Client: The target is a bacterial helix-turn-helix protein: MKKGGEPDIRERFGAAVRDRRESLHLTQEEFADRAGIHRTYLSDIERGTRNPSLINIERVATALDLKPSELFKRIEQG

The starting antibody Fv is: VH: QVQLVESGGGSVQPGRSLRLSCEASGFSITWYRMHWVRQPPGKGLEWVSSISSSGSVTAYADSVKGRFTISRDNARNSLYLQMNSLRLEDTAFYYCAKEKLGSSDSIMALDYWGQGTLVTVSS VL: QSVLTQPPSASGTPGQRVTISCSGSSSNFGSGYVYWYQQLPGTAPKLLIYRNDERPSGVPDRFSGSRSGTSASLAISGLRSEDEADYYCAADENPNSPTGVFGTGTKVTVL

Structure prediction before any mutation:
Amino acid sequence: MKKGGEPDIRERFGAAVRDRRESLHLTQEEFADRAGIHRTYLSDIERGTRNPSLINIERVATALDLKPSELFKRIEQG
Amino acid sequence: QVQLVESGGGSVQPGRSLRLSCEASGFSITWYRMHWVRQPPGKGLEWVSSISSSGSVTAYADSVKGRFTISRDNARNSLYLQMNSLRLEDTAFYYCAKEKLGSSDSIMALDYWGQGTLVTVSS
Amino acid sequence: QSVLTQPPSASGTPGQRVTISCSGSSSNFGSGYVYWYQQLPGTAPKLLIYRNDERPSGVPDRFSGSRSGTSASLAISGLRSEDEADYYCAADENPNSPTGVFGTGTKVTVL
Repeated sequence: MKKGGEPDIRERFGAAVRDRRESLHLTQEEFADRAGIHRTYLSDIERGTRNPSLINIERVATALDLKPSELFKRIEQG
Repeated sequence: QVQLVESGGGSVQPGRSLRLSCEASGFSITWYRMHWVRQPPGKGLEWVSSISSSGSVTAYADSVKGRFTISRDNARNSLYLQMNSLRLEDTAFYYCAKEKLGSSDSIMALDYWGQGTLVTVSS
Repeated sequence: QSVLTQPPSASGTPGQRVTISCSGSSSNFGSGYVYWYQQLPGTAPKLLIYRNDERPSGVPDRFSGSRSGTSASLAISGLRSEDEADYYCAADENPNSPTGVFGTGTKVTVL
């Protein structure tokens, strides 16, 4: 689903998640611990290979000190 | 299709400044960590600097800390390197490189590179 | 800054298998990955091997990577004249500073 060099939504979500995690200076292990989600699941999210459930989207956002709307604003601007 | 084009290289004396630009086409840099890598003529590759997709996190090699500043303008699809207090050892080809999405727990998956721009520092 | 150590050169005749080692430390190779780059004469580097052993699209399967502990290896099977190039490994420098490092480079010569 590439269009004009834009990654698909899973890839854009993963990029936004990774960018925010790094800005908070969190390792993937620390982030997984905050989110209550297995590290490999979060690694897959950041890689753009996982289509996360709505519940897990909220857990991810909360672990990053964000509302889900704030994450989605980032991926919609791109 | 995907293209990165560096510019702004040239010859300068030690202590002077140069600003390098990298213009991207065929993709938006918005989603990608971007990098500068240099190579002195006839020598090996040296990682110089990186900047996160939003610009909020930057990193530098020890050899350039305090002298070089990486920046990006996602709206203009451009990456920059401000190089101050240049030294003889900064003489190199400077490459702009794009980090592959989904590289997850590493920064060194650089899947597209520009052709490089030469910076020569000589007295 | 740390350095990933590679032999300065390697050579083979067409059809032979050439291997290139890359030695790092536990900080470089801990939970991170090793990448390999090919640089043909007069050109920019090209990503050859991703995440220790994966090939990007367009890289022939005669290029393979492996990793064990603090060592990594690039193998070129069926050596061809167009494989004559400089090869670099790369990794993160350490988990405390998200900085990158390249290996010292290996010139492959096809005899």

Consultant: Every structure and outcome here is a computer prediction, with no laboratory measurement behind it.

Client: Numbering runs sequentially along each chain; HC and LC mark the binder's heavy and light chains, and unmarked residues are the target's. Judge HC S53N+S54L, where HC Ser53 grazes Asp19 and HC Ser54 hydrogen-bonds to it: does binding drop?

Consultant: Yes, predicted binding drops. No reliable pose emerges, though losing that hydrogen bond may contribute. The starting Fv remains the working design.

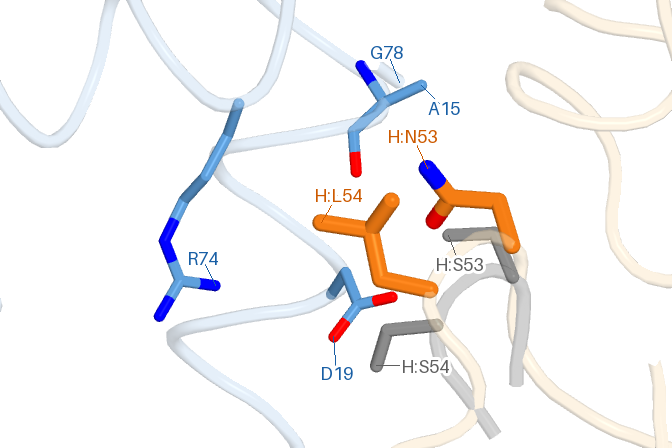
HC S53N+S54L near Asp19 and Arg74, with old side chains gray, new ones orange and target residues blue. In every panel, a dashed line is a polar contact in that particular model; a bond that most other predictions lack is treated as absent in the text.

Client: Does HC S53H+I107M make the binder stickier? HC Ser53 and HC Ile107 only brush Asp19 and Arg18, respectively.

Consultant: No, it is predicted to be less sticky. The mutant's placement is too uncertain to show why.

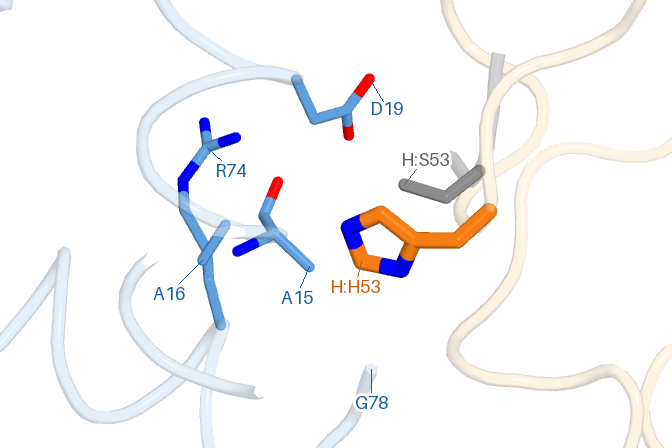
HC S53H near target Ala15, Ala16 and Asp19.

Client: I'm tempted to drop HC S53M + LC P98Y. The serine grazes Asp19, and the proline has no consistent contact. Would I miss a better binder?

Consultant: Yes, keep it; predicted binding is far better, and this becomes the working design. HC Met53 packs against helical Ala15, Ala16 and Asp19, with a backbone hydrogen bond to Asp19. LC Tyr98 rests on Glu22, and LC Tyr33 gains a hydrogen bond to Arg47. Methionine plausibly suits the nonpolar alanines, but this mutant cannot separate the two substitutions.

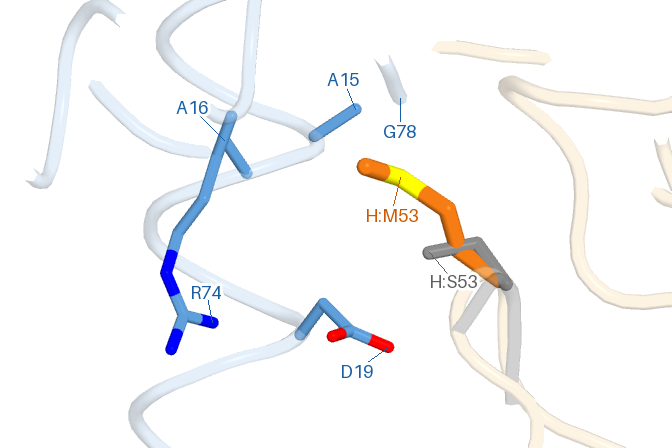
HC S53M near target Ala15, Ala16 and Asp19.

Client: If we swap in HC G26I+M53L, does the hold change? HC Gly26 skims Gly4, while HC Met53 covers both alanines and Asp19.

Consultant: Yes, the modelled hold weakens. HC Ile26 finds no stable partner, HC Leu53 misses Ala16, and the bond from LC Tyr33 to Arg47 disappears. Leucine's shorter reach may contribute.

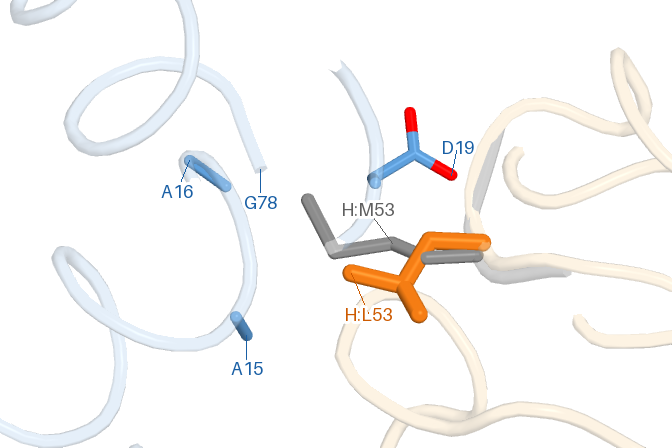
HC M53L near target Ala15, Ala16 and Asp19.

Client: True or false: HC R33T+S54V strengthens binding. HC Arg33 forms a salt bridge with Glu22 near the like-charged Arg18, and HC Ser54 hydrogen-bonds to Asp19.

Consultant: False; predicted binding gets far weaker, with no dependable pose. Removing polar partners for both acidic residues probably outweighs any relief from repulsion.

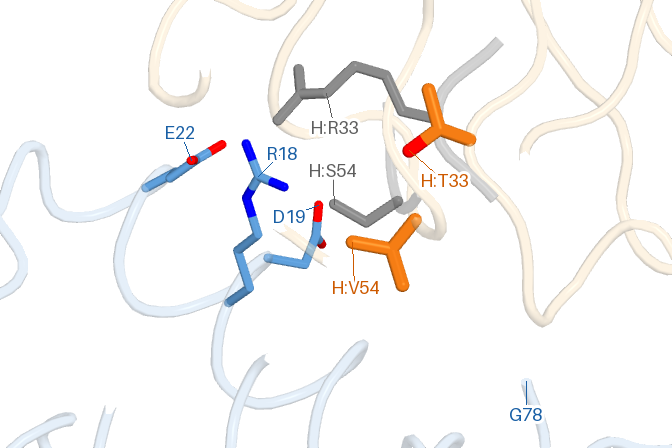
HC R33T+S54V near target Arg18, Asp19 and Glu22.

Client: Judge HC S103G, whose serine scarcely reaches Arg18: does binding drop?

Consultant: No, it is predicted to hold steady. Glycine also grazes Arg18, suggesting the hydroxyl adds little. The working design keeps serine.

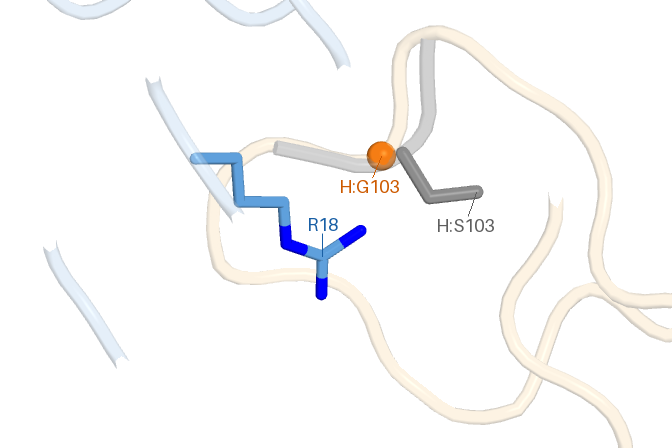
HC S103G near target Arg18.

Client: Does HC S103R + LC N96M make it stickier? The serine lightly touches Arg18, as the asparagine does Thr27.

Consultant: No, less sticky in the prediction. LC Met96 packs against Thr27, and HC Arg103 against Arg47, where the positive charges may repel. Nearby, HC Leu101 loses Glu11, HC Ser104 loses Arg47, and HC Ser106 loses its backbone bond to Arg18.

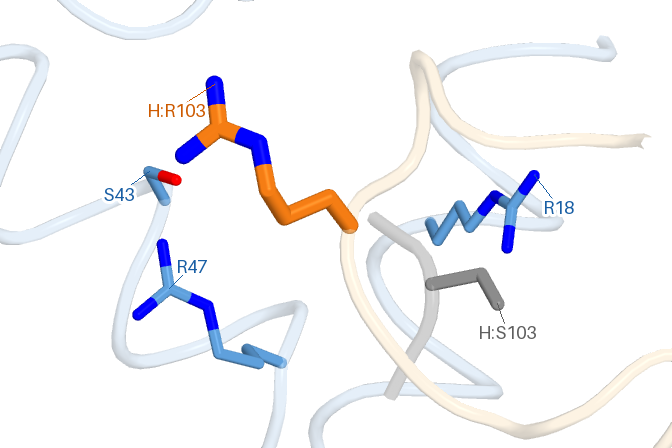
HC S103R near target Arg18, Ser43 and Arg47.

Client: I'm tempted to drop HC S52Y, which replaces a serine hydrogen-bonded to Asp19. Would I miss a better binder?

Consultant: No, drop it; predicted binding declines sharply, and no trustworthy pose remains. Tyrosine is probably too bulky to put its hydroxyl where serine's sits.

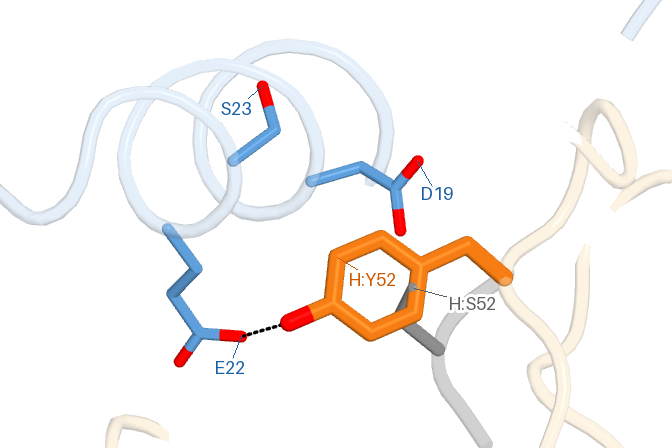
HC S52Y near target Asp19, Glu22 and Ser23.

Client: With HC M53L+S56R, is the hold any different? HC Met53 lies against the alanines and Asp19; HC Ser56 brushes Asp19 and Ser23.

Consultant: Yes, it is expected to lose hold. HC Arg56 packs against Ser23, but HC Leu53 lacks the Ala16 contact and the backbone bond to Asp19. Leucine again seems a poorer fit, although it is never changed alone.

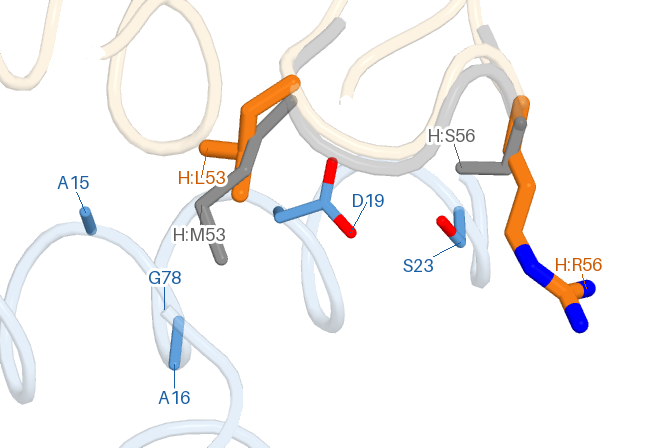
HC M53L+S56R near target Ala16, Asp19 and Ser23.

Client: True or false: HC S54L + LC Y98F strengthens binding. The serine hydrogen-bonds to Asp19, and the tyrosine rests on Glu22.

Consultant: False; computed binding weakens. HC Leu54 packs against Asp19 and Arg74 and keeps the backbone bond to Asp19, but loses the side-chain bond. LC Phe98 still meets Glu22. Either missing hydroxyl could matter, though the contacts point toward serine's.

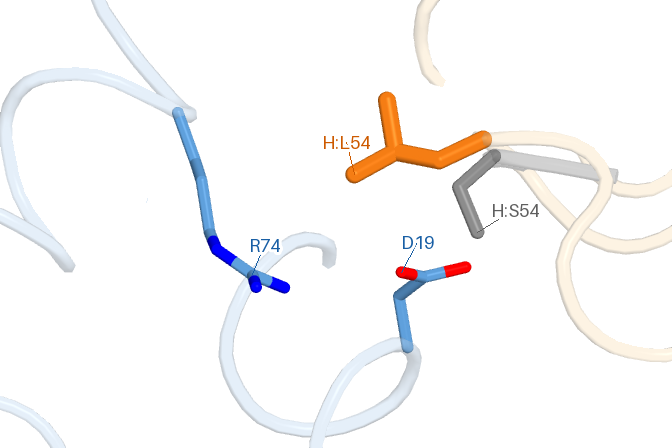
HC S54L near target Asp19 and Arg74.

Client: Judge HC L101I in CDR-H3, where leucine packs against Pro7 and Glu11: does binding drop?

Consultant: No, predicted binding climbs, and the substitution joins the working design. Isoleucine touches the same residues, so the contacts don't explain the gain; its branching may simply fit better.

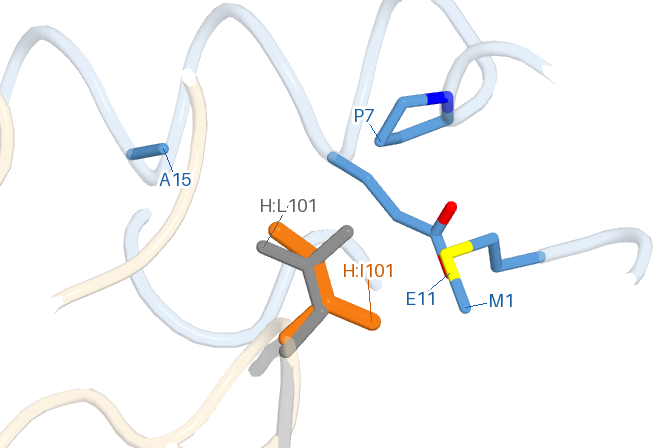
HC L101I near target Pro7 and Glu11.

Client: Does HC G26L+S52Y make it stickier? The glycine skims Gly4, and the serine hydrogen-bonds to Asp19.

Consultant: No, it is modelled as far less sticky, with no reliable placement. That echoes HC S52Y alone, so the tyrosine is probably enough to explain it.

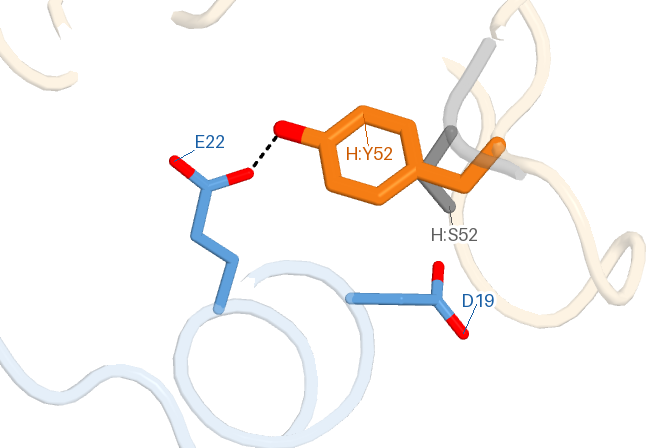
HC S52Y near target Asp19 and Glu22.

Client: I'm tempted to drop HC M53D+S103E. The methionine covers the alanines and Asp19, and the serine grazes Arg18. Would I miss a better binder?

Consultant: No, drop it; predicted binding falls steeply. HC Asp53 gains a salt bridge with Arg18, but leaves the alanines and brings negative charge beside Asp19, probably a poor trade. HC Glu103 only brushes Arg18, while HC Ser104 loses its contacts with Arg18, Ser43 and Arg47.

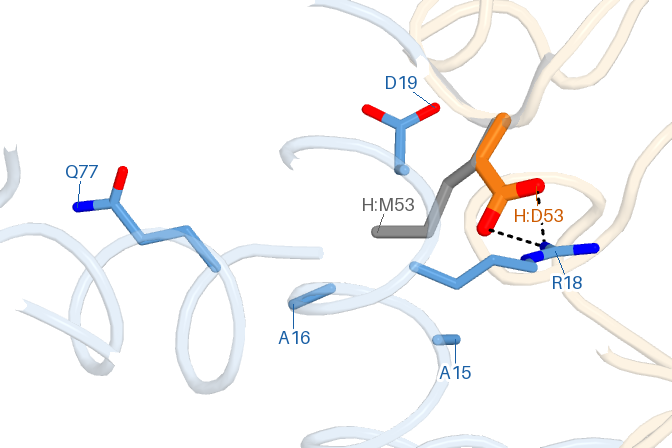
HC M53D near target Ala15, Arg18 and Asp19.

Client: If we swap in HC S103H + LC Y33G, does the hold change? The serine just reaches Arg18, and the tyrosine now only grazes Arg47.

Consultant: Yes, the predicted hold loosens. HC His103 makes a backbone bond to Arg18 and HC Ile101 gains Ala15, but LC Gly33 has no lasting contact. HC Ser104 loses Ser43 and Arg47, and HC Asp105 loses Gln28, suggesting an unfavorable shift in CDR-H3.

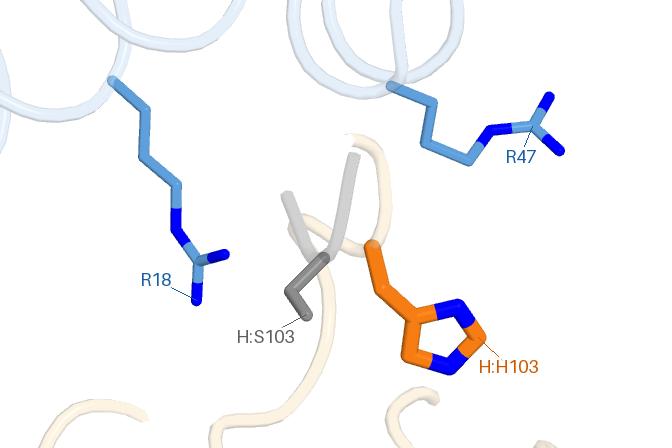
HC S103H near target Arg18 and Arg47.

Client: True or false: HC M53V + LC Y98K strengthens binding. The methionine spans the alanines and Asp19; the tyrosine meets Glu22.

Consultant: False; expected binding is far weaker. HC Val53 keeps Asp19 but reaches neither alanine, LC Lys98 touches Glu22 without a salt bridge, and LC Arg51 stops packing against Arg47. Reduced packing is a plausible cause.

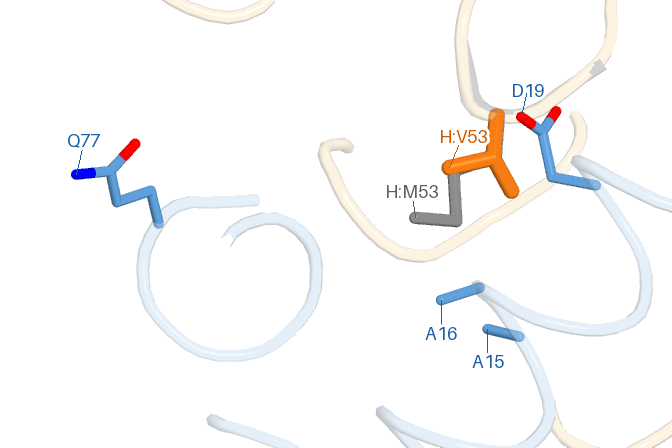
HC M53V near target Ala15, Ala16 and Asp19.

Client: Judge HC M53Y, replacing that same methionine on the alanines and Asp19: does binding drop?

Consultant: Yes, predicted binding drops greatly. Tyrosine keeps those contacts, while HC Ser104 loses its bond to Ser43. This hardly explains so large a loss; perhaps a rigid ring fits less well than a flexible chain.

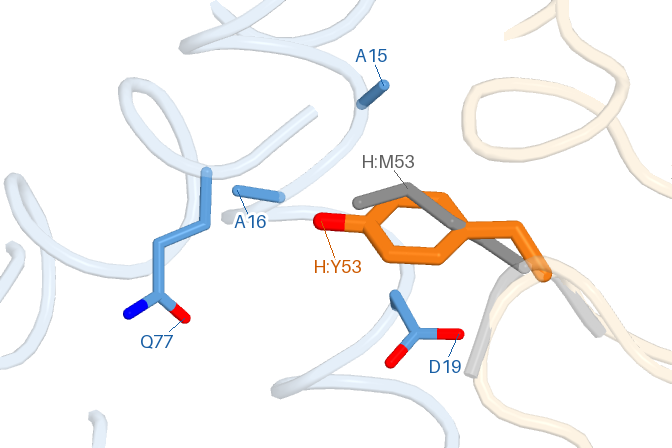
HC M53Y near target Ala15, Ala16 and Asp19.

Client: Which design comes out best overall?

Consultant: The one carrying HC S53M+L101I and LC P98Y, predicted to bind far better than the start, with a confidently modelled interface: VH: QVQLVESGGGSVQPGRSLRLSCEASGFSITWYRMHWVRQPPGKGLEWVSSISMSGSVTAYADSVKGRFTISRDNARNSLYLQMNSLRLEDTAFYYCAKEKIGSSDSIMALDYWGQGTLVTVSS VL: QSVLTQPPSASGTPGQRVTISCSGSSSNFGSGYVYWYQQLPGTAPKLLIYRNDERPSGVPDRFSGSRSGTSASLAISGLRSEDEADYYCAADENPNSYTGVFGTGTKVTVL

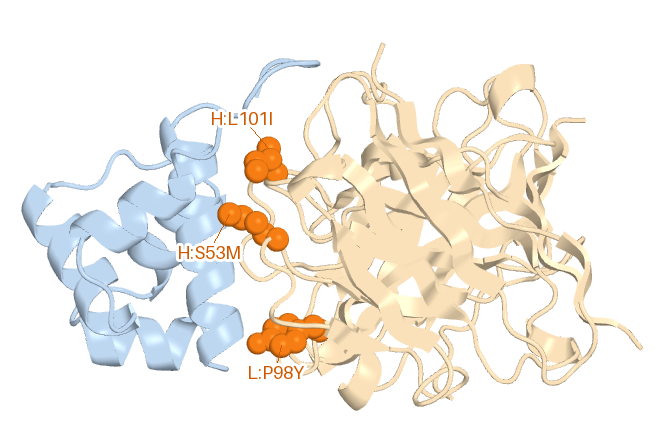
The final complex, with the target pale blue, the binder pale orange and the substituted side chains as orange spheres.

Client: What does this target want from a binder?

Consultant: The predictions favor flexible, nonpolar methionine at HC 53 over Ala15 and Ala16, flanked by small serines at HC 52 and 54 that hydrogen-bond to Asp19. They prefer isoleucine to leucine at HC 101, against Pro7 and Glu11.

In the favored design, HC Arg33 supplies a positive charge for Glu22 and LC Tyr98 an aromatic surface, though neither is varied alone. HC Trp31 packs against Pro7, Arg12 and Ile75, HC Glu99 pairs with Arg18, and HC Ser104 hydrogen-bonds to Arg18, Gln28 and Ser43; alternatives at those positions are untested.

The predictions argue most directly against tyrosine at HC 52 or 53. With less certainty, since the substitutions come in pairs, they disfavor shorter or acidic replacements for HC Met53, nonpolar side chains at HC 54, positive charge at HC 103 beside Arg47, and changes that disturb the contacts of HC Ser104.